The target is an HNH endonuclease.

Target sequence: MPDVKHCNMCQLDLPFEDFNKWVNGKFGLKPYCRNCTRKRGELEHWGATYEELVEEFGNTCNICGNGEKVVGSKGKTHRLCIDHDHAHCLRGCSECIRGLLCRSCNYQLGVLENRPNWMEKALEYLGASDFGLGES

Starting minibinder sequence: SDRDILRAQLEILKEAMEFRASLEARGLSRKERIELYQKTGKLMINLQNQIQKLIRGEKPSKSGVRIAAELRAFVEALKAQ

Modelled complex:
Amino acid sequence: MPDVKHCNMCQLDLPFEDFNKWVNGKFGLKPYCRNCTRKRGELEHWGATYEELVEEFGNTCNICGNGEKVVGSKGKTHRLCIDHDHAHCLRGCSECIRGLLCRSCNYQLGVLENRPNWMEKALEYLGASDFGLGES
Amino acid sequence: SDRDILRAQLEILKEAMEFRASLEARGLSRKERIELYQKTGKLMINLQNQIQKLIRGEKPSKSGVRIAAELRAFVEALKAQ
């Protein structure tokens, strides 16, 4: 008999491997499969699943257009980052989503938005402050 | 001079970051905000890369001056709305 557990959210009988472990659950497993658990968390957090966000924003980085060059461990598809306006709320919500970005663009924007003076400080470090770009 | 160009490009980048931070409060539709986030983000990253070259001692490029001018013009036009 194959080792399967019924997922009451998607109504599929799925291999035990598709469920996270949980000592208090039937077979020692969570009640919903990983896919349904992920979708539920995304709905609670963003008001939409990742798949729904891809439908809205596209499946490529909204800044550079890359998205086909997925780099992941053991062939795992790399998802785009859900970008949000941190001035709206810290963790993000359905109201502050700005788009889907590759990891590189997400990182570069983070530097720009969270460290707005870093380039001036780099100039000071490299000895390029001789024309008076000091902080006031 | 090269230093004047670098300072101007840093100022343009800072103005764009301030504008981008204001987008949530402007009463724009979701589609309009997303388009502005995408357009300004692309220009800002391109300008950041040009400024990094200047910091390393490379000469200013025509593309860097054009990117900076484009970003400033875009931000100024939107602030005027």
């Amino acid at each position: 008999m194959p080792d399967v557990k019924h997922c009451n959210m998607c109504q599929l009988d799925l291999p035990f491997e598709d469920f996270n472990k949980w000592v208090n659950g039937k077979f020692g497993l969570k009640p919903y499969c990983r896919n349904c658990t992920r979708k539920r968390g995304e709905l609670e957090h963003w008001g939409a699943t990742y798949e729904e966000l891809v439908e809205e924003f596209g499946n490529t980085c909204n800044i550079c257009g890359n998205g086909e060059k997925v780099v992941g461990s053991k062939g795992k598809t790399h998802r785009l980052c859900i970008d949000h306006d941190h001035a709206h709320c810290l963790r993000g919500c359905s109201e502050c989503i700005r788009g889907l970005l590759c990891r590189s663009c997400n990182y570069q924007l983070g530097v720009l938005e969270n460290r707005p003076n870093w380039m001036e400080k780099a100039l000071e470090y490299l000895g390029a402050s001789d024309f008076g770009l000091g902080e006031s | 001079s090269d230093r004047d160009i670098l300072r101007a490009q840093l100022e343009i980048l800072k103005e764009a970051m301030e504008f981008r931070a204001s987008l949530e409060a402007r009463g724009l539709s979701r589609k309009e905000r997303i388009e502005l986030y995408q357009k300004t983000g692309k220009l800002m990253i391109n300008l950041q890369n040009q400024i990094q070259k200047l910091i390393r001692g490379e000469k200013p490029s025509k593309s860097g001056v054009r990117i900076a001018a484009e970003l400033r013009a875009f931000v100024e036009a939107l602030k005027a709305q």

All the structures and outcomes that follow were computed, and none was measured in an experiment.

## Design 1: Arg20Trp + Arg33Ser

We begin with two binder arginines. Arg20, in helix 1, formed a salt bridge with the target's Glu113 while sitting near the like charge of its Arg98. Arg33, in helix 2, only grazed the target's Glu95.

Replacing both was predicted to destabilize the complex, so the starting design remained the parent, the sequence on which further substitutions were made. The variant could not be placed reliably on the target. Losing the salt bridge is a plausible cause, though the two substitutions cannot be separated.

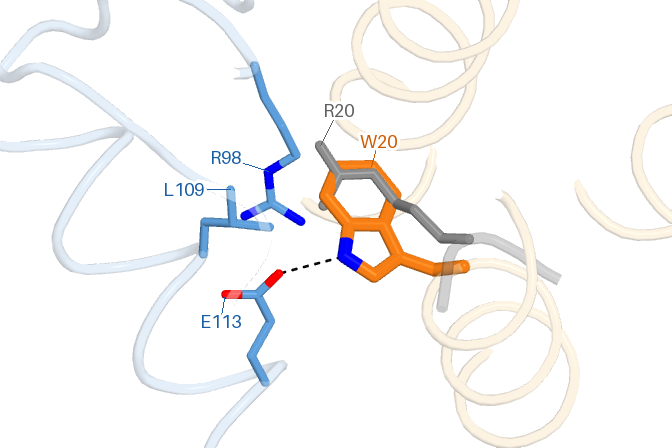
Arg20Trp is shown near the target's Arg98, Leu109 and Glu113, with the old side chain gray, the new one orange and target residues blue. Throughout, dashed lines are the polar contacts of just the one model drawn; the text follows the consensus of the predictions, so the two can differ.

## Design 2: Arg3Asn + Ile51Val

Arg3, at the start of helix 1, lay against the target's Phe131, and Ile51, in helix 2, against its Met119.

This pair was expected neither to help nor to hurt, and was not kept. Asn3 found no consistent partner, while Val51 still reached Met119. Apparently the Arg3 contact was dispensable, and a slightly shorter hydrophobic side chain sufficed at 51.

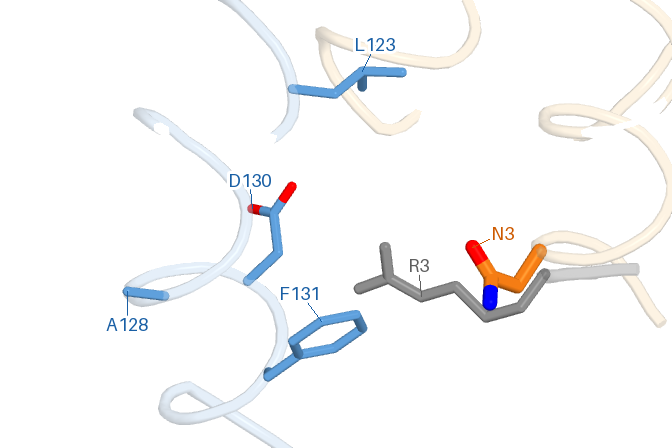
Arg3Asn is shown with the target's Leu123, Ala128, Asp130 and Phe131.

## Design 3: Ile55Arg

Near the end of helix 2, Ile55 rested on the target's Met119 and Leu123.

Predicted stability was essentially unchanged, and the parent stayed. Arg55 made no lasting contact, but helix 1 traded several partners, with binder Arg3 gaining a salt bridge to the target's Asp130. This end of the interface seemed able to rearrange at little cost.

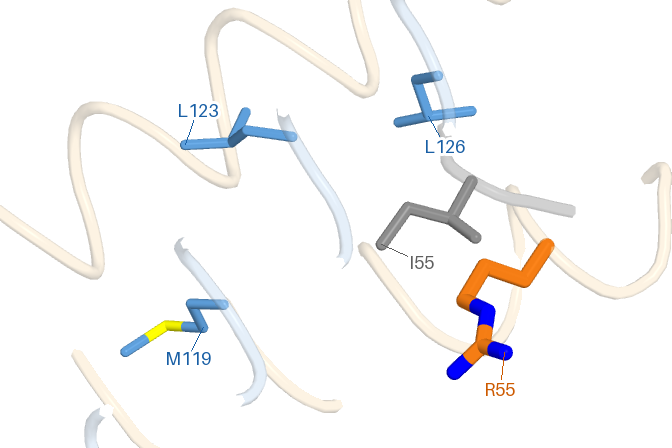
Ile55Arg is shown with the target's Met119, Leu123 and Leu126.

## Design 4: Glu24Arg

Now consider the loop after helix 1. There, Glu24 touched the target's His88 and held its negative charge close to the target's Asp85.

Reversing the charge was predicted to stabilize the complex, and this design became the parent. Arg24 lay against Asp85 and His88, and hydrogen-bonded to His88 and the backbone of the target's Glu95. Binder Arg30 also gained a hydrogen bond to the backbone of the target's Ser94. The likely explanation is that a repelled carboxylate gave way to a hydrogen-bond donor.

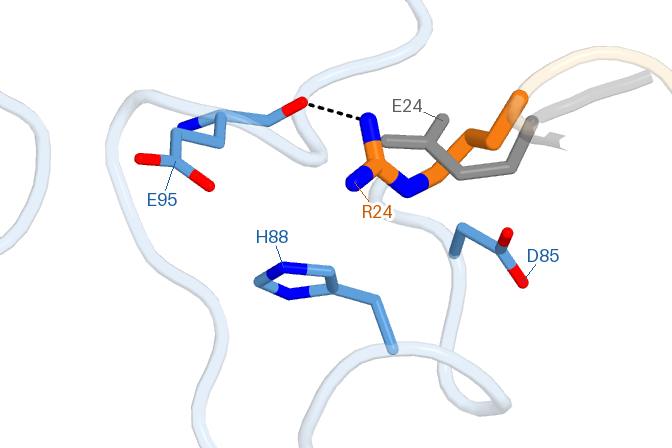
Glu24Arg is shown with the target's Asp85, His88 and Glu95.

## Design 5: Arg3Asn

In the new parent, binder Arg3 hydrogen-bonded to the backbone of the target's Ala128.

On its own, Arg3Asn made no appreciable difference to the prediction and was set aside. Asn3 settled against the target's Phe131 and Gly132, suggesting that this loop accepted different contacts about equally well.

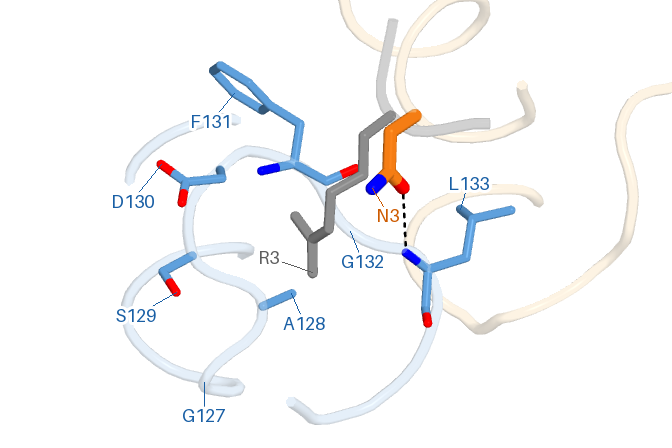
Arg3Asn is shown beside the target loop from Gly127 to Leu133.

## Design 6: Leu10Thr + Ile45Leu

Leu10, in helix 1, touched the target's Met119. Ile45, in helix 2, sat among its Ile63, Gln108 and Leu109.

The complex was predicted to be about as stable as before, so the parent stood. Thr10 retained Met119, and Leu45 kept the old partners while adding the target's Cys105 and Leu112. Both positions appeared to tolerate a change of shape, and extra contacts brought no evident benefit.

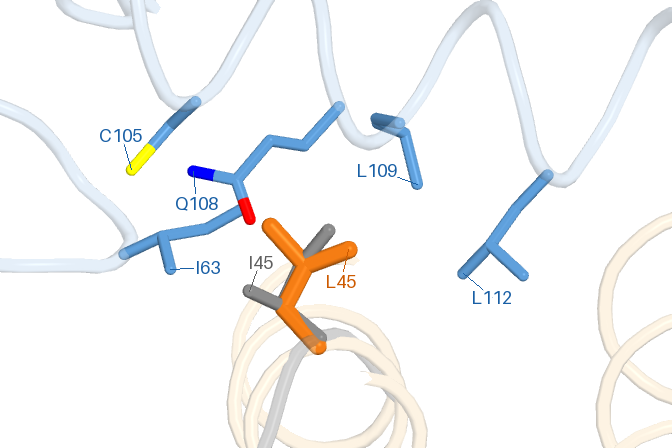
Ile45Leu is shown among the target's Ile63, Cys105, Gln108, Leu109 and Leu112.

## Design 7: Leu6Val + Met17Ala

Both substitutions shortened helix 1 side chains. Leu6 had contacted the target's Leu123, and Met17 its Leu112 and Pro116.

Together they were expected to help, and both were carried forward. Val6 met the target's Phe131 and Leu133, while Ala17 merely brushed its Leu112 and Glu113. Binder Lys14 gained a hydrogen bond to the target's Asn117, and binder Arg30 lost its bond to Ser94. Helix 1 may have seated differently, but the contacts do not clearly explain the gain.

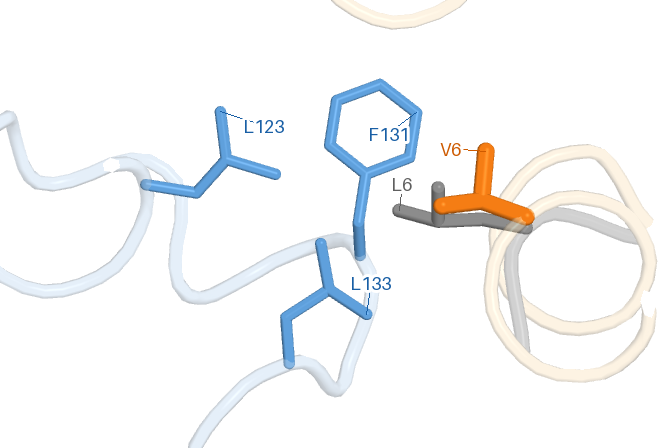
Leu6Val is shown with the target's Leu123, Phe131 and Leu133.

## Design 8: Ile45Ala + Ile51Ala

These substitutions shortened two helix 2 side chains. In this parent, Ile45 lay against the target's Ile63 and Gln108, and Ile51 against its Met119.

The double alanine was expected to hurt and was dropped. Ala45 offered only a backbone hydrogen bond to Gln108, and Ala51 scarcely reached Met119. A methyl group probably covered too little hydrophobic surface at one or both sites.

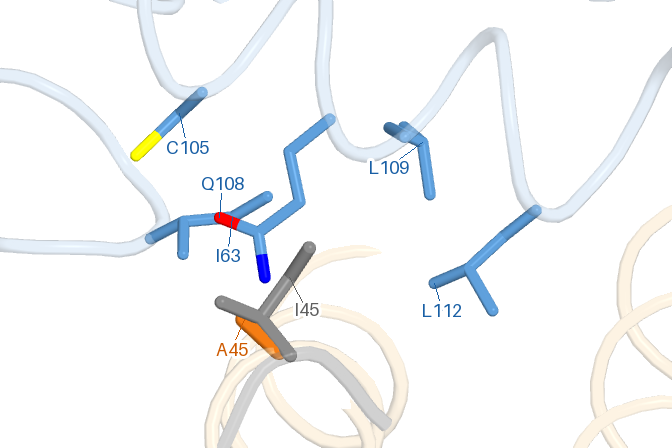
Ile45Ala is shown among the target's Ile63, Cys105, Gln108, Leu109 and Leu112.

## Design 9: Arg30Met + Met44Arg

Early in helix 2, Arg30 formed a salt bridge with the target's Glu56. Farther along, Met44 rested on the target's Leu112.

This combination was predicted to destabilize the complex strongly, and the parent was retained. The binder shifted, with Met30 against the target's Phe57 and Arg44 against its Leu109, and binder Leu13 lost contact with Leu112. Either breaking the salt bridge or bringing a charge onto a hydrophobic patch could have been responsible.

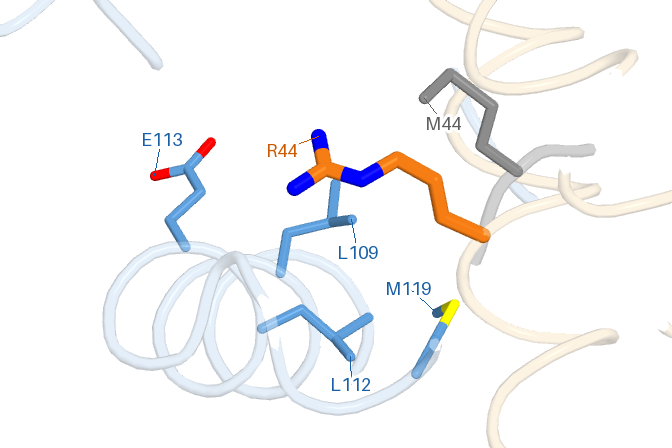
Met44Arg is shown with the target's Leu109, Leu112, Glu113 and Met119, the old binder laid onto the new pose.

## Design 10: Ala17Leu + Ile34Gln

Binder Ala17 made only glancing contact with the target's Leu112 and Glu113. Ile34, in helix 2, leaned on the target's Phe57.

The expected effect was neutral, and neither substitution was kept. Leu17 engaged both neighbors more fully. Gln34 held on to Phe57 and hydrogen-bonded to the target's Asn62, but binder Gln38 lost its own bond to Asn62, and binder Tyr37 its bond to the target's Asp85. Gains and losses may have cancelled.

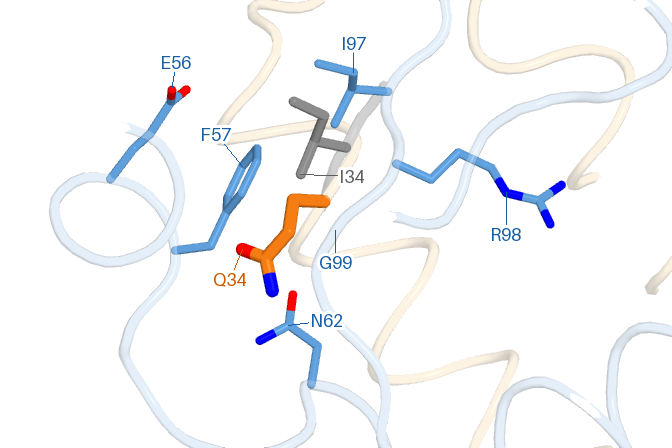
Ile34Gln is shown with target residues including Glu56, Phe57, Asn62 and Arg98.

## Design 11: Arg30Phe + Tyr37Gln

Binder Arg30 was paired with the target's Glu56. Two helical turns on, Tyr37 hydrogen-bonded to the target's Asp85 and lay against its Arg98.

Changing both was expected to hurt badly, and the design was discarded. No dependable binding arrangement emerged. Phenylalanine cannot form a salt bridge and glutamine lacks tyrosine's broad ring, so either loss may have mattered.

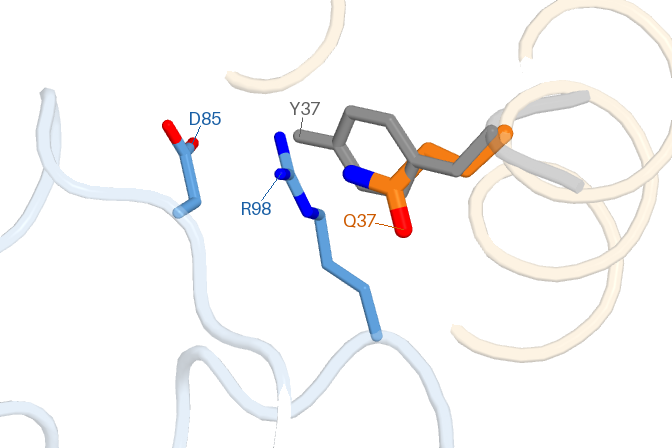
Tyr37Gln is shown with the target's Asp85 and Arg98, the variant laid onto the earlier design's pose.

## Design 12: Arg24His + Gln38His

By now, the binder's loop residue Arg24 simply touched the target's His88. Gln38, in helix 2, hydrogen-bonded to the target's Asn62 and to the backbone of its Arg98.

The two histidines were predicted to stabilize the complex, giving a new parent. His24 both touched and hydrogen-bonded to His88. His38 kept the Arg98 backbone bond and lay against Asn62 and the target's Phe57, although the Asn62 hydrogen bond was gone. An imidazole offers a flat face along with hydrogen bonding, which may have suited either site or both.

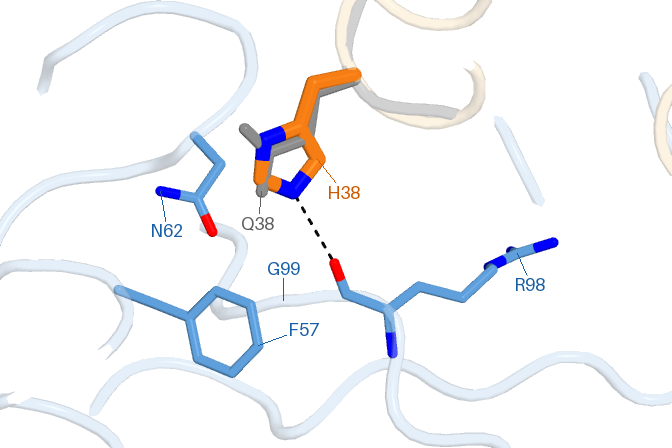
Gln38His is shown with the target's Phe57, Asn62, Arg98 and Gly99.

## Design 13: Leu10Met + Ile45Val

Binder Leu10 still touched the target's Met119, and Ile45 contacted the target's Ile63, Cys105, Gln108 and Leu109.

Little changed in predicted stability, so the parent stayed. Met10 added the target's Leu133, and Val45 gave up only Cys105. As with leucine earlier, a branched hydrophobic side chain seemed sufficient at 45.

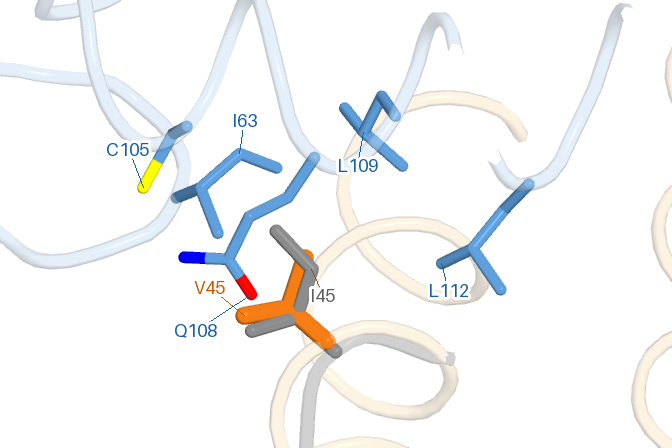
Ile45Val is shown among the target's Ile63, Cys105, Gln108, Leu109 and Leu112.

## Design 14: Ile34Gln + Lys42Ala

Along helix 2, Ile34 contacted the target's Phe57, and Lys42 its Ile63.

A large destabilization was predicted, and the pair was rejected. Gln34 still met Phe57, but Ala42 hardly touched Ile63. Lysine's long aliphatic stem may have provided important cover. Recall, however, that Gln34 was tolerated in a different parent, where it hydrogen-bonded to the target's Asn62. That bond was absent here, so Lys42Ala cannot take the blame alone.

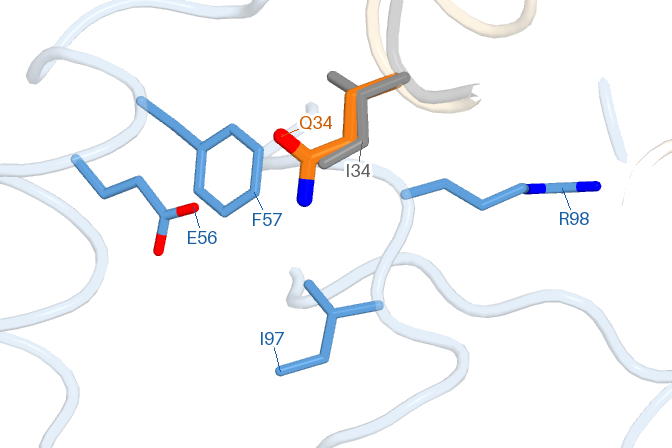
Ile34Gln is shown with the target's Glu56, Phe57, Ile97 and Arg98.

## Design 15: Met44Tyr

Binder Met44, in the middle of helix 2, lay against the target's Leu112.

This single substitution was predicted to destabilize the complex severely, and methionine stayed. Yet Tyr44 touched more, reaching the target's Leu109, Leu112 and Glu113 and hydrogen-bonding to the Leu112 backbone. Meanwhile, binder Arg3 lost the target's Phe131, and binder Lys14 lost its contact with Pro116. The rigid ring may have disturbed the seating of helix 1 where flexible methionine had fitted.

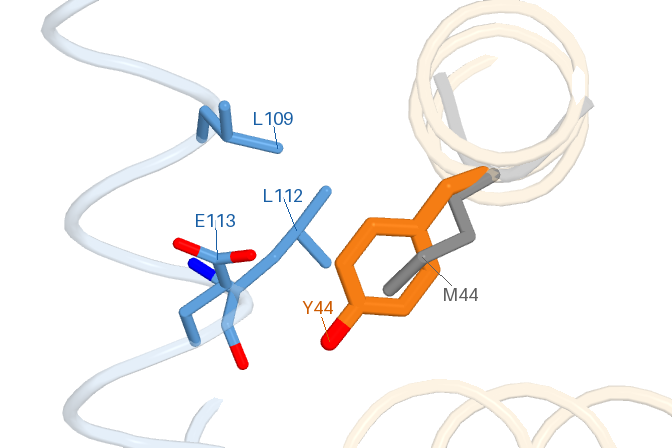
Met44Tyr is shown with the target's Leu109, Leu112 and Glu113.

## Design 16: Ile34Arg + His38Gln

Binder Ile34 and His38 both touched the target's Phe57. His38 also contacted the target's Asn62 and hydrogen-bonded to its Arg98 backbone.

The pair was expected to hurt substantially and was not adopted. Arg34 kept Phe57 and gained a salt bridge and a backbone hydrogen bond with the target's Glu56, while Gln38 retained only Asn62. The losses at 38 perhaps outweighed the new salt bridge, though glutamine had served in earlier parents and Arg34 may itself have been disruptive.

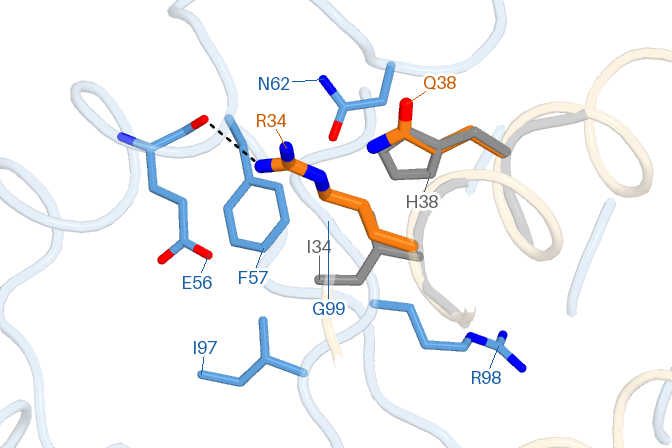
Ile34Arg + His38Gln is shown with target residues including Glu56, Phe57, Asn62 and Arg98.

## Design 17: Val6Leu

Binder Val6 rested on the target's Phe131, and this substitution restored the starting residue.

It was expected neither to help nor to hurt, and valine remained. Leu6 touched the same ring. This hints that design 7 owed more to Met17Ala, although that substitution was never tried alone.

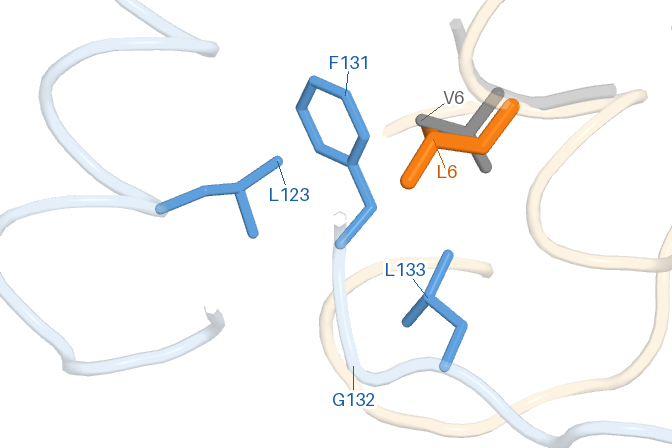
Val6Leu is shown with the target's Leu123, Phe131, Gly132 and Leu133.

## Design 18: Asp2Trp + Ile55Trp

At the binder's N-terminus, Asp2 just grazed the target's Phe131. Ile55, in helix 2, contacted the target's Met119 and Leu123.

The two tryptophans left predicted stability about level and were not kept. Trp2 only skimmed the target's Gly132, while Trp55 lay against its Leu123 and Leu126. This edge apparently had room for bulk but gained nothing from it.

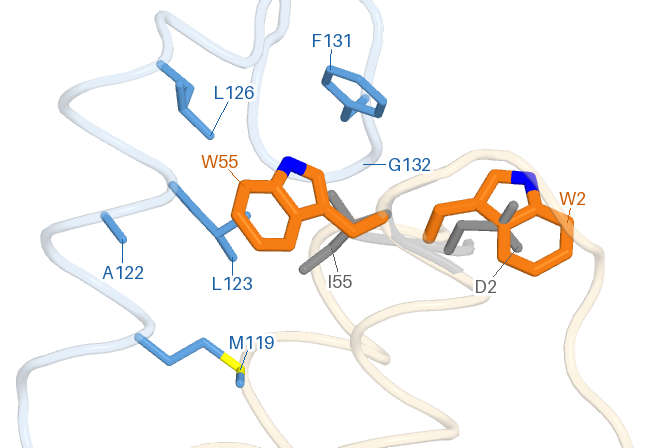
Ile55Trp + Asp2Trp is shown with target residues including Met119, Leu123, Leu126, Phe131 and Gly132.

## What the predictions favor

The best overall was design 12, carrying Leu6Val + Met17Ala + Glu24His + Gln38His. Its modelled interface was confident, and it was predicted to form a far more stable complex than the starting design.

Final sequence: SDRDIVRAQLEILKEAAEFRASLHARGLSRKERIELYHKTGKLMINLQNQIQKLIRGEKPSKSGVRIAAELRAFVEALKAQ

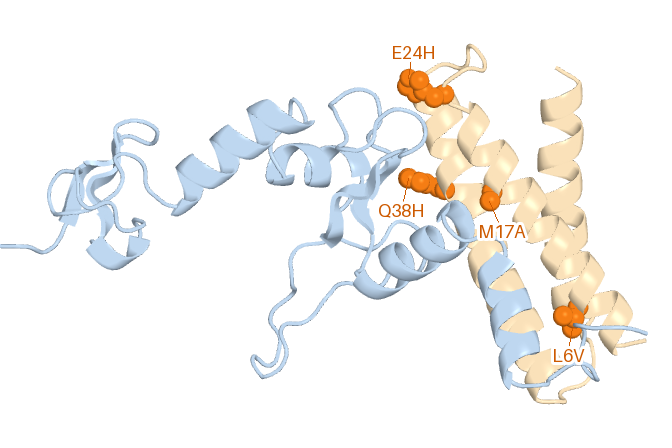
The whole final complex is shown with the target pale blue, the binder pale orange and the side chains that differ from the start as orange spheres.

Helix 2 carried much of the interface. The predictions favored flexible methionine at binder position 44 against the target's Leu112, and a branched hydrophobic residue at 45 against its Ile63 and Leu109. They also favored keeping binder Ile34 and His38 around the target's Phe57, and Lys42 over its Ile63, although these were only tested in pairs.

Among the polar contacts, they favored histidine or arginine at binder position 24, near the target's Asp85 and His88. Binder Arg20, Arg30 and Tyr37, facing the target's Glu113, Glu56 and Asp85 respectively, also looked worth preserving, again on paired evidence. Binder positions 2, 3, 6, 10 and 55 were permissive, 17 accepted alanine or leucine, and 51 accepted valine.

The predictions argued against an acid at 24, tyrosine and probably arginine at 44, and cutting both 45 and 51 down to alanine. They also warned against judging a substitution by its new contacts alone, since Tyr44 touched more of the target and was still expected to hurt badly.